# Nanobody substitutions against the ribonuclease P protein component

The target is the ribonuclease P protein component from Candidatus Yanofskybacteria: MALPLKNRLKTERDFKNVFRKGKTVSSGLLFCKILQKELAASRFGFIVPARKFPLAVGRNKIKRILSEAVLAELPNIREGWDIIVGLQDKHKNREELIADLVKVLRKAGLIK

The starting binder is a 112-residue nanobody: EVQLVESGGGLVQAGGSLRLSCVASGITVRDRVMAWYRQPPGNERDWVATITPDFTLYADSVKGRFTVSRDNAKNTLYLQMNSLEPEDTATYYCWDFETDIWGQGTLVTVSS

Backbone model:
């Protein structure tokens, strides 16, 4: 099940704001750039490097895995943030990726 | 060990052009999320531009004047700066999203 529209970073302007003002946090295979906003649902954008995943279909699969993991954790994630999540290459499996997602969000102070 | 080394800064008259280089080691620049930031004298670091595998984003203040590109053979990220203005005076930094590594910066001074 995909993230609801209210939880997606979708526009060029949204990404620009996070890059302009956001703070970077990293852990494991993942790192994120986070920007606090006024009271609103948290929104997520995903970036996957083409070096490990040269075909767009492969990158979209990874983005889907991360998006589904965020959806599953959403009740435990603080509201009021715009978040870009980036993947380093060399993940081994889906479970490792999901575990690192939770770790980087916790390190960023985004888990309740 | 990741290092980013910027070069190409200098003194230039308003209306002029410069091309900055960021030579990477320990990573390849191909298809990575990388950015240029600048720090005007006495001010906070400002975002300039970000390049991703899927898109390139520019701050409104530089859009149409600056262009980010990469040369994968030379493992180098470029910032082409045209129509320079005194407000573009800053130390320019190259940044890698995945590692959160910054270069040492290169100074650009634009005189009127």
């Amino acid at each position: 099940m995909a993230l609801p529209l209210k939880n997606r970073l979708k526009t060029e302007r949204d990404f620009k704001n996070v890059f302009r003002k956001g703070k970077t946090v990293s852990s494991g295979l993942l790192f994120c750039k986070i920007l606090q906003k006024e009271l609103a649902a948290s929104r997520f954008g995903f970036i996957v490097p083409a070096r490990k995943f040269p075909l767009a279909v492969g990158r979209n699969k990874i983005k889907r895995i991360l998006s589904e993991a965020v959806l599953a954790e959403l009740p435990n994630i603080r509201e009021g943030w715009d978040i870009i999540v980036g993947l380093q290459d060399k993940h081994k499996n889906r479970e490792e990726l999901i575990a690192d997602l939770v770790k980087v969000l916790r390190k960023a102070g985004l888990i309740k | 060990e990741v290092q980013l080394v910027e070069s190409g800064g200098g003194l230039v008259q308003a209306g002029g052009s410069l091309r900055l280089s960021c030579v990477a080691s320990g990573i390849t620049v191909r298809d990575r999320v990388m950015a240029w930031y600048r720090q005007p004298p006495g001010n906070e670091r400002d975002w300039v531009a970000t390049i991703t595998p899927d898109f390139t984003l520019y701050a409104d203040s530089v859009k149409g004047r600056f262009t980010v590109s990469r040369d994968n053979a030379k493992n180098t990220l470029y910032l082409q700066m045209n129509s320079l203005e005194p407000e573009d005076t800053a130390t320019y930094y190259c940044w890698d999203f995945e590692t959160d590594i910054w270069g040492q910066g290169t100074l650009v001074t634009v005189s009127s």

The site combines exposed hydrophobic side chains with many basic ones. A target helix presents Phe15, Lys16, Phe19 and Arg20 to the nanobody's CDR2 and framework, while target Arg59 and Lys63 offer positive charge to CDR2. A target loop carrying Pro49, Ala50 and Arg51 meets CDR1 and CDR2, and strands bearing Thr24, Phe31 and Lys33 lie under CDR3. Numbering is sequential along each chain and follows no antibody scheme. All structures and substitution effects here are computed rather than measured.

1. The candidate carries Asp54Glu in CDR2, and the predicted effect is negative. Binder Asp54 forms salt bridges with target Arg59 and Lys63. Glutamate keeps the charge but adds a methylene, which may upset the spacing, although the candidate is not placed reliably enough to tell. The starting sequence remains the working design.

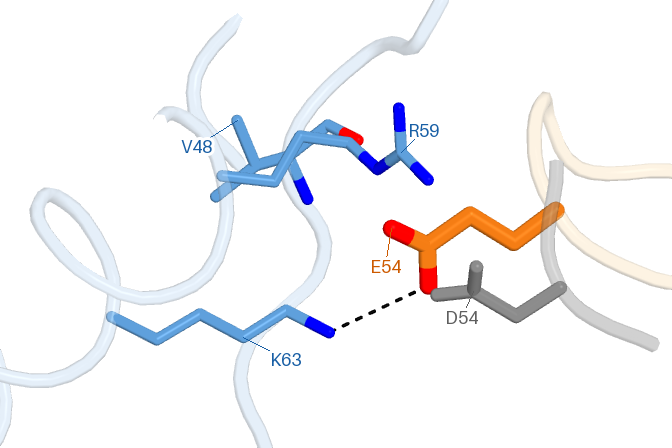
Asp54Glu is shown with the old side chain in gray, the new one in orange, and target Val48, Arg59 and Lys63 in blue. In every panel, a dashed line is a polar contact in that particular model; the description keeps to bonds found in a majority of the models.

2. Asp54Glu together with Tyr58Ile, both in CDR2, is predicted to be beneficial. Glu54 keeps the salt bridges to target Arg59 and Lys63, and Ile58 keeps the backbone hydrogen bond that tyrosine makes to target Lys16. Since Asp54Glu alone is unfavorable, Ile58 appears to make the difference, by itself or in combination with Glu54. Its unchanged contact does not explain why, though elsewhere binder Phe97 gains contact with target Thr24. Both substitutions enter the working design.

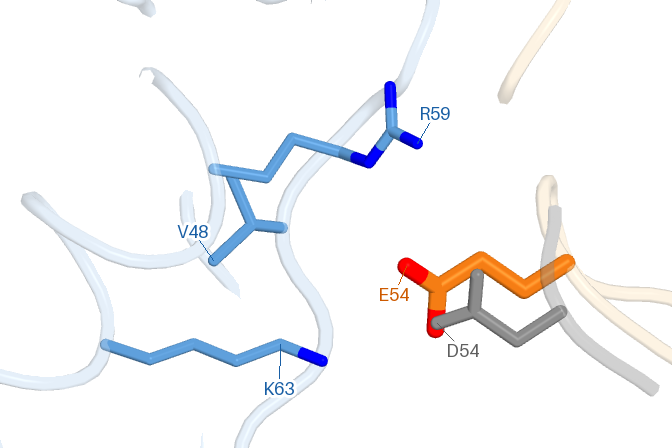
Asp54Glu is shown beside target Val48, Arg59 and Lys63.

3. For Asp100Asn in CDR3, the predicted effect is strongly negative. Binder Asp100 rests against target Thr24, and with asparagine no dependable complex emerges. The two side chains are nearly the same size, so charge or hydrogen-bonding character may matter, although Asp100 has no salt bridge to the target that would account for the loss. Asp100 stays.

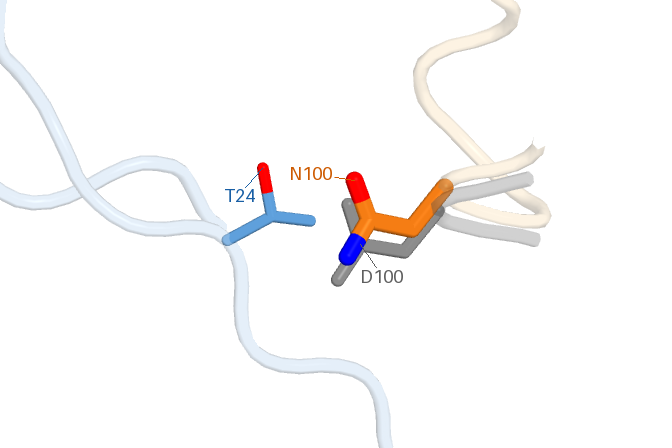
Asp100Asn is shown next to target Thr24.

4. Thr52Ile and Ile58Glu, both in CDR2, are predicted to be strongly deleterious. In the working design, Thr52 touches target Ile47 and the backbone of Ile58 bonds to target Lys16. The candidate's position on the target is uncertain. Losing a hydroxyl and adding bulk at 52, or introducing charge at 58, could disturb the loop, and neither substitution is kept.

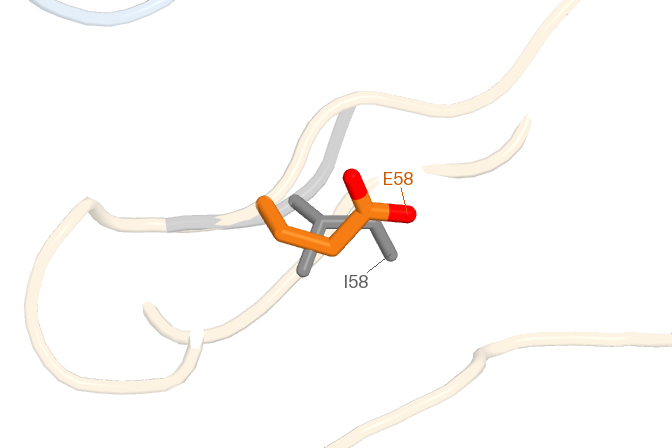
Ile58Glu is shown with no target residue near enough to be drawn.

5. This candidate pairs Val33Met in CDR1 with Glu98His in CDR3, and the predicted effect is large and negative. Binder Val33 sits against target Phe19 and Ile47, while Glu98 lies along target Phe31 and Gln88. No trustworthy contacts can be read for the replacements. Methionine may be too long for the space valine fills, or the histidine ring may fit poorly where a flexible acid lies. The pair is dropped.

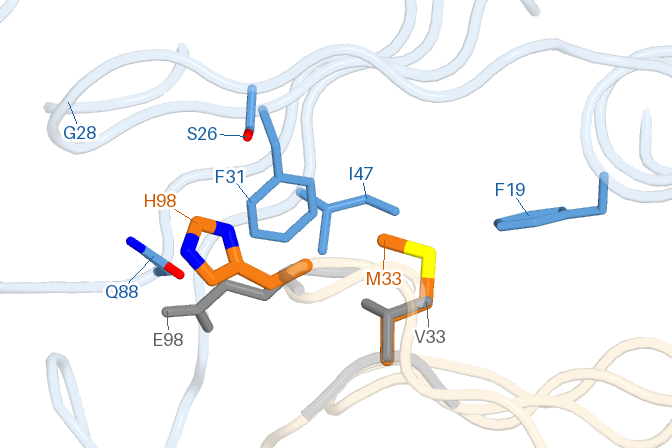
Glu98His and Val33Met are shown among target Phe19, Ser26, Gly28, Phe31, Ile47 and Gln88.

6. Asp31Trp in CDR1 with Thr50Met in CDR2 is predicted to be highly deleterious. Binder Asp31 leans on target Arg51 and hydrogen-bonds to its backbone, and Thr50 meets target Phe19. Both replacements are larger, so crowding is a plausible reason why the candidate finds no well-defined placement, but this pair cannot apportion the blame. The working design is unchanged.

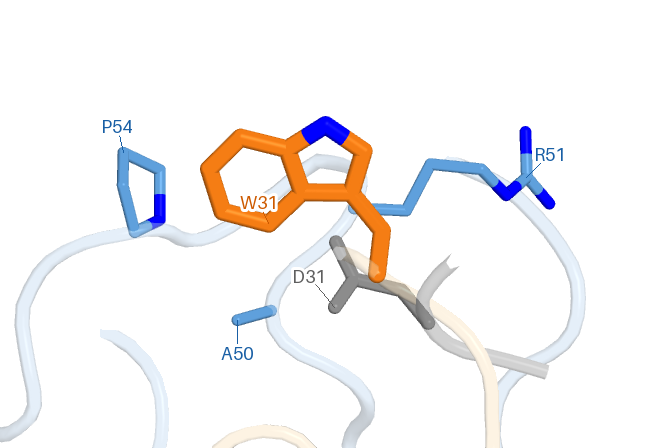
Asp31Trp is shown near target Ala50, Arg51 and Pro54.

7. With Arg30Leu in CDR1 and Asp100Ser in CDR3, the predicted effect is sharply negative. Binder Arg30 contacts target Arg51 and Asp100 contacts target Thr24, whereas the candidate's interface is unresolved. Removing the carboxylate at 100 echoes candidate 3, though a hydrophobic leucine at 30 may add a cost of its own. Neither is carried forward.

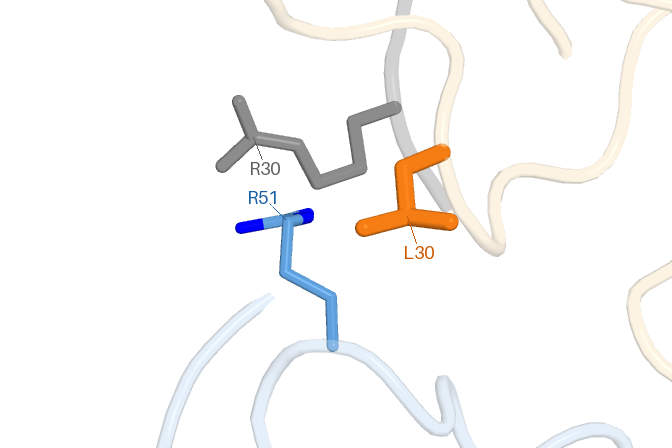
Arg30Leu is shown beside target Arg51.

8. Glu54Gln in CDR2 and Asp100Pro in CDR3 are together predicted to be strongly deleterious. A neutral amide cannot reproduce the salt bridges from Glu54 to target Arg59 and Lys63. Proline removes the acid next to target Thr24 and also constrains the binder's backbone. Either change could explain the lack of a reliable complex, and both acids stay.

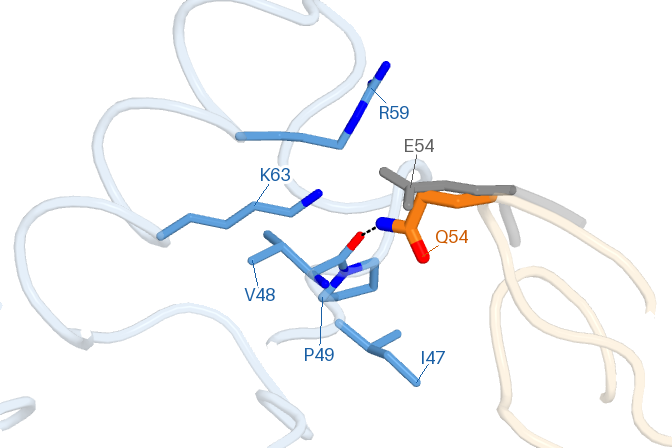
Glu54Gln is shown with target Ile47, Val48, Pro49, Arg59 and Lys63.

9. For Asp31Gly in CDR1, the predicted effect is positive. The packing and hydrogen bond between Asp31 and target Arg51 give way to a hydrogen bond between the backbones of Gly31 and target Ala50. Glycine has no side chain and allows unusual backbone angles, which probably lets the two loops meet main chain to main chain. Gly31 joins the working design.

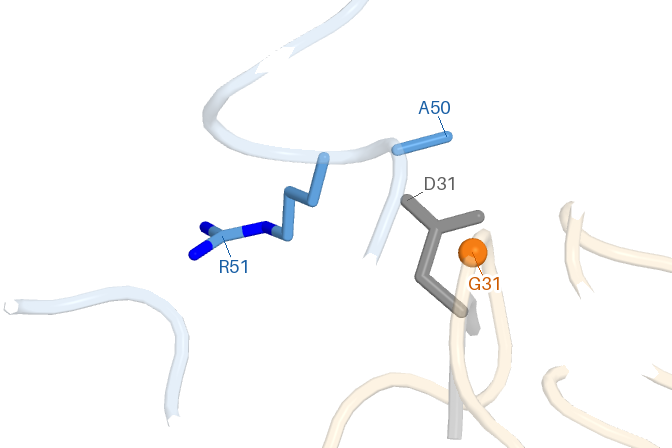
Asp31Gly is shown beside target Ala50 and Arg51.

10. The CDR3 substitutions Glu98Val and Asp100Leu are predicted to be severely deleterious. Leu100 still touches target Thr24, and the shorter Val98 keeps target Gln88 but no longer reaches Phe31. Elsewhere, binder Val33 loses target Phe19 and Ile47, and binder Trp95 also loses Phe19. New packing of binder Phe97 on target Phe19 and Glu54 on target Arg59 evidently does not compensate. Exchanging both acids for hydrophobic residues seems to shift the fit beyond CDR3, and the candidate is set aside.

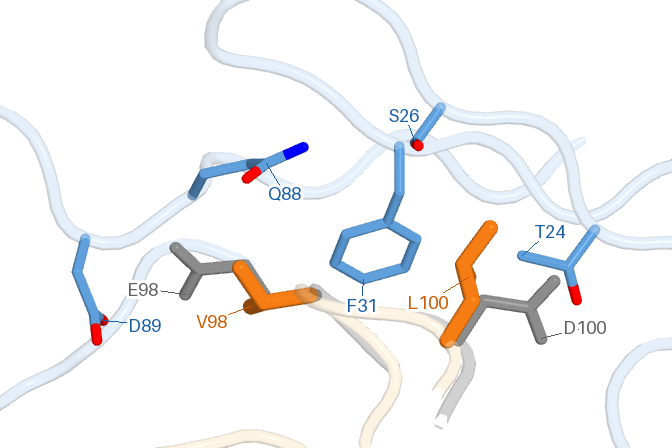
Glu98Val and Asp100Leu are shown with target Thr24, Ser26, Phe31, Gln88 and Asp89.

11. The CDR1 substitutions Arg30Ser and Val33Thr are predicted to be beneficial. Position 30 only grazes target Arg51 before and after, but serine removes a positive charge near that arginine, which may ease repulsion. Thr33, similar in shape to valine but more polar, keeps target Phe19 and gives up Ile47. No added contact explains the gain, and neither substitution can be credited alone. Both pass into the working design.

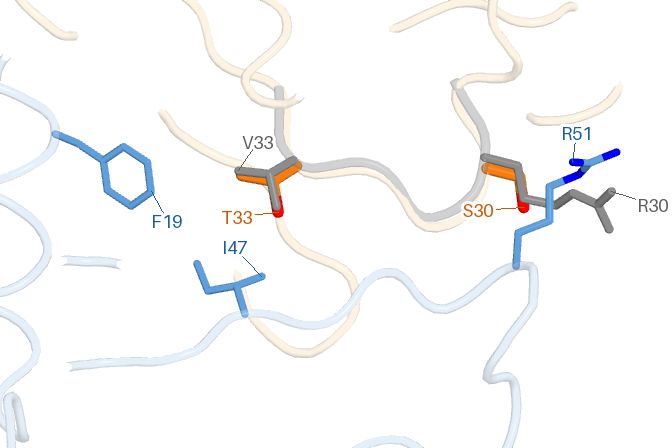
Val33Thr and Arg30Ser are shown with target Phe19, Ile47 and Arg51.

12. Leu57Pro in CDR2 has a strongly negative predicted effect. Binder Leu57 spans Glu12, Phe15, Lys16 and Phe19 along one face of the target helix. Proline has less reach and lacks a backbone amide hydrogen, so it could both empty this patch and distort the binder. The candidate has no clear docking position, and Leu57 stays.

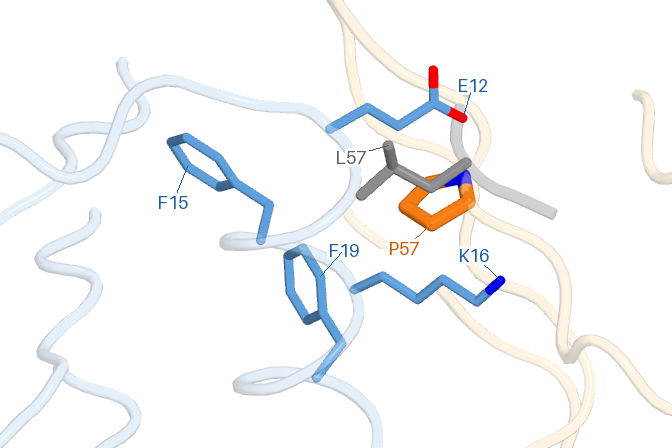
Leu57Pro is shown against target Glu12, Phe15, Lys16 and Phe19.

13. Pro53Ile in CDR2 is predicted to be highly deleterious. Binder Pro53 fits against target Pro49 and Ala50, while isoleucine retains only Ala50. The backbone hydrogen bond between binder Gly31 and target Ala50 disappears, and binder Arg32 comes close to the similarly charged target Arg51. The compact proline ring therefore seems to help seat both CDR1 and CDR2 on this target loop, and it is retained.

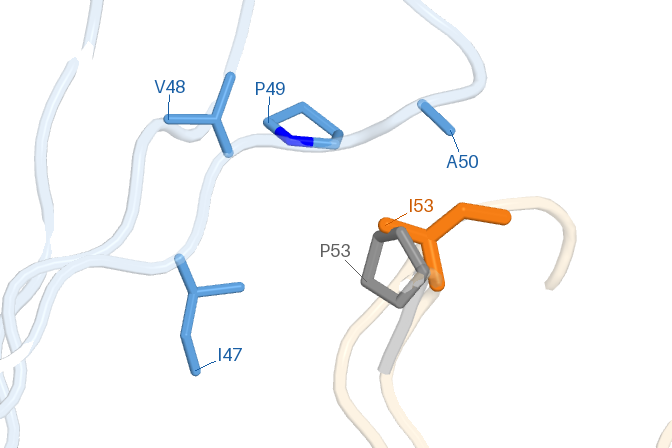
Pro53Ile is shown beside target Ile47, Val48, Pro49 and Ala50.

14. When Leu57Ile in CDR2 accompanies Glu98Leu in CDR3, the predicted effect is strongly negative. The contacts of Leu57 with the target helix and of Glu98 with target Phe31 and Gln88 have no reliable counterparts in the candidate. Isoleucine branches closer to the backbone and may fit the helix less well, while leucine at 98 removes a charge. The two effects cannot be separated, and neither substitution is kept.

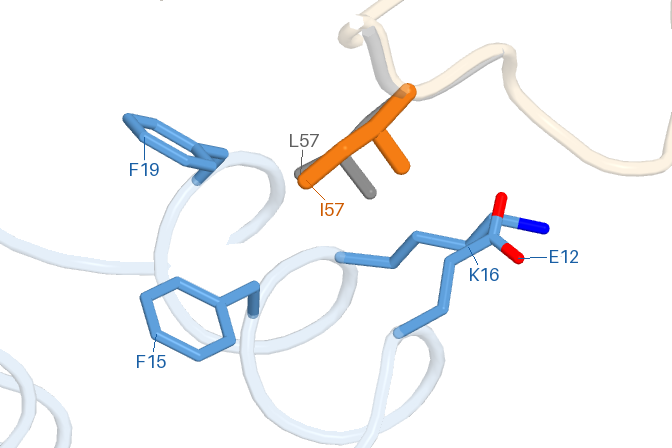
Leu57Ile is shown against target Glu12, Phe15, Lys16 and Phe19.

15. A candidate with Thr33Ile in CDR1 and Ile58Val in CDR2 is predicted to be severely deleterious. Binder Thr33 touches target Phe19, and Ile58 bonds through its backbone to target Lys16. Valine could in principle make the same bond, but the complex is too uncertain to check. Since valine and threonine are both accommodated at 33, isoleucine may be too large, as methionine may be in candidate 5, though neither is tested alone. The working design stands.

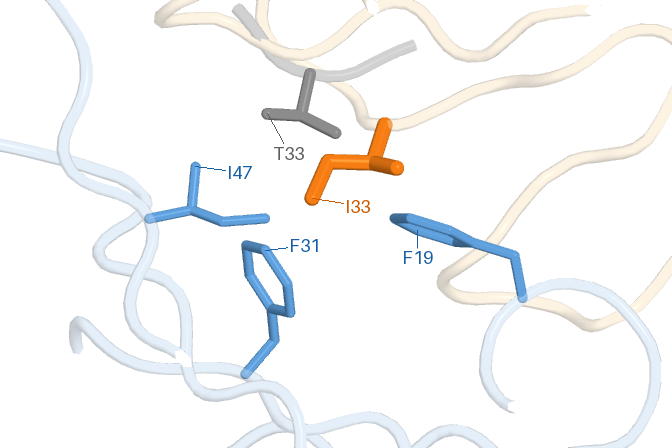
Thr33Ile is shown with target Phe19, Phe31 and Ile47.

16. Gly31Asp in CDR1 and Glu98Asp in CDR3 have a large negative predicted effect. The first reverses the substitution that brings the backbone bond to target Ala50, and the second shortens the side chain lying on target Phe31 and Gln88. The candidate cannot be placed with confidence. Earlier designs form a defined complex with Asp31, which suggests that length at 98 matters even when charge is preserved. Gly31 and Glu98 remain.

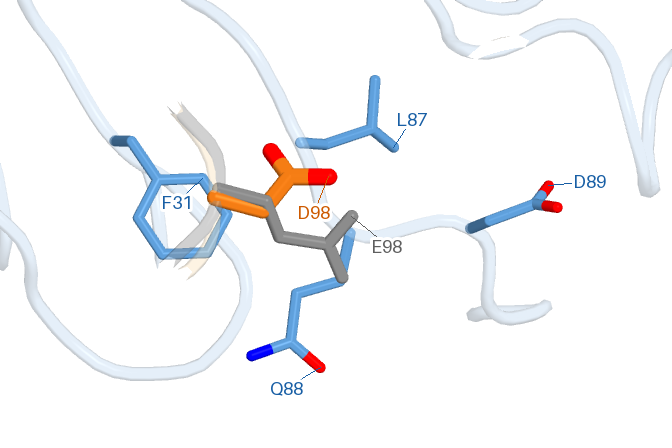
Glu98Asp is shown with the candidate laid onto the working design's pose, near target Phe31, Leu87, Gln88 and Asp89.

17. Ile58Glu in CDR2 combined with Phe97Asp in CDR3 is predicted to be strongly deleterious. Binder Phe97 covers Thr24, Phe31, Cys32, Lys33 and Ile84 on the target strands, and Ile58 makes its backbone bond to target Lys16. No credible interface replaces these contacts. A small charged aspartate is probably a poor match for a surface that accommodates an aromatic ring, but Glu58, also present in candidate 4, may share responsibility. Both are discarded.

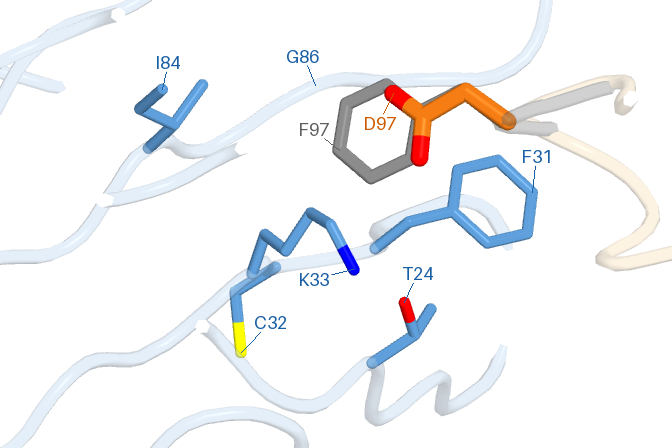
Phe97Asp is shown with the candidate laid onto the working design's pose, near target Thr24, Phe31, Cys32, Lys33, Ile84 and Gly86.

18. For Thr50Met alone in CDR2, the predicted effect is strongly negative. Binder Thr50 meets target Phe19, a ring also surrounded by binder Thr33, Trp47, Leu57 and Trp95. The candidate yields no settled arrangement, plausibly because methionine overfills this cluster. This substitution could thus be enough to account for candidate 6, leaving the effect of Asp31Trp unknown. Thr50 stays.

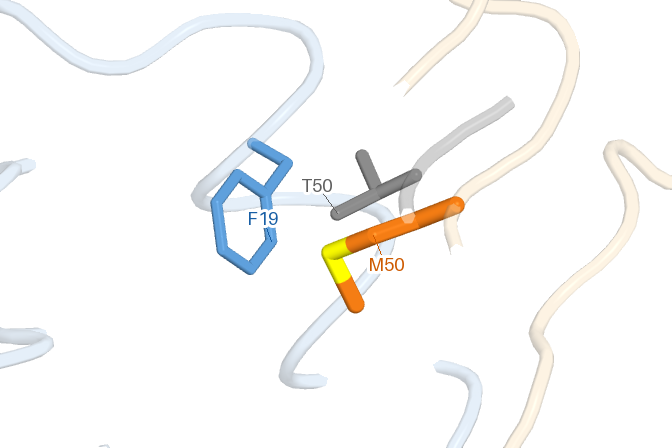
Thr50Met is shown next to target Phe19.

The best design overall is candidate 11, which carries Arg30Ser, Asp31Gly, Val33Thr, Asp54Glu and Tyr58Ile: EVQLVESGGGLVQAGGSLRLSCVASGITVSGRTMAWYRQPPGNERDWVATITPEFTLIADSVKGRFTVSRDNAKNTLYLQMNSLEPEDTATYYCWDFETDIWGQGTLVTVSS

Relative to the start, the combined predicted effect is strongly positive, and the modelled interface is moderately confident.

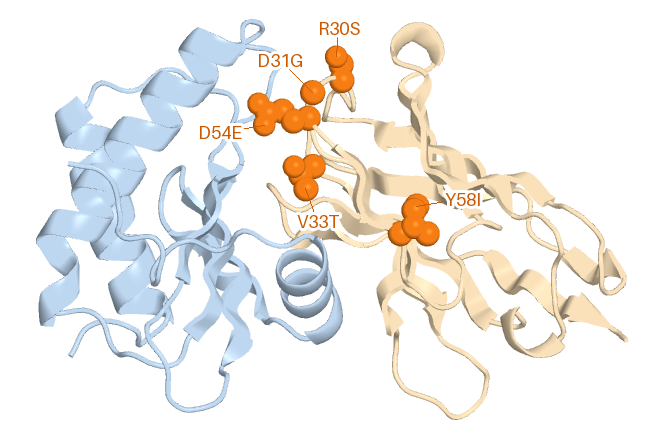
The final complex is shown with the target in pale blue, the binder in pale orange, and the side chains that differ from the start as orange spheres.

The predictions favor a binder that fits closely around target Phe19 and its helix, with compact threonines at 33 and 50, leucine at 57, and aromatic Trp47, Phe55 and Trp95. On the target strands they favor an aromatic ring at binder position 97, accompanied by Glu98 and Asp100. At the target loop around Ala50, they favor binder Gly31 and Pro53, which appear to allow a backbone hydrogen bond. Acids complement the basic surface in the best model: binder Glu54 pairs with target Arg59 and Lys63, binder Asp46 with target Arg20, and binder Asp60 with target Lys16. Glu54 is favored only alongside Ile58, and the roles of the framework residues, Phe55 and Trp95 rest on modelled contacts alone.

The clearest things to avoid in the binder, each predicted to be strongly deleterious on its own, are methionine at 50, isoleucine at 53, proline at 57 and asparagine at 100. With less certainty, because the evidence comes from paired substitutions, the predictions also disfavor enlarging position 33, neutralizing 54, placing an acid at 58 or 97, and replacing Glu98.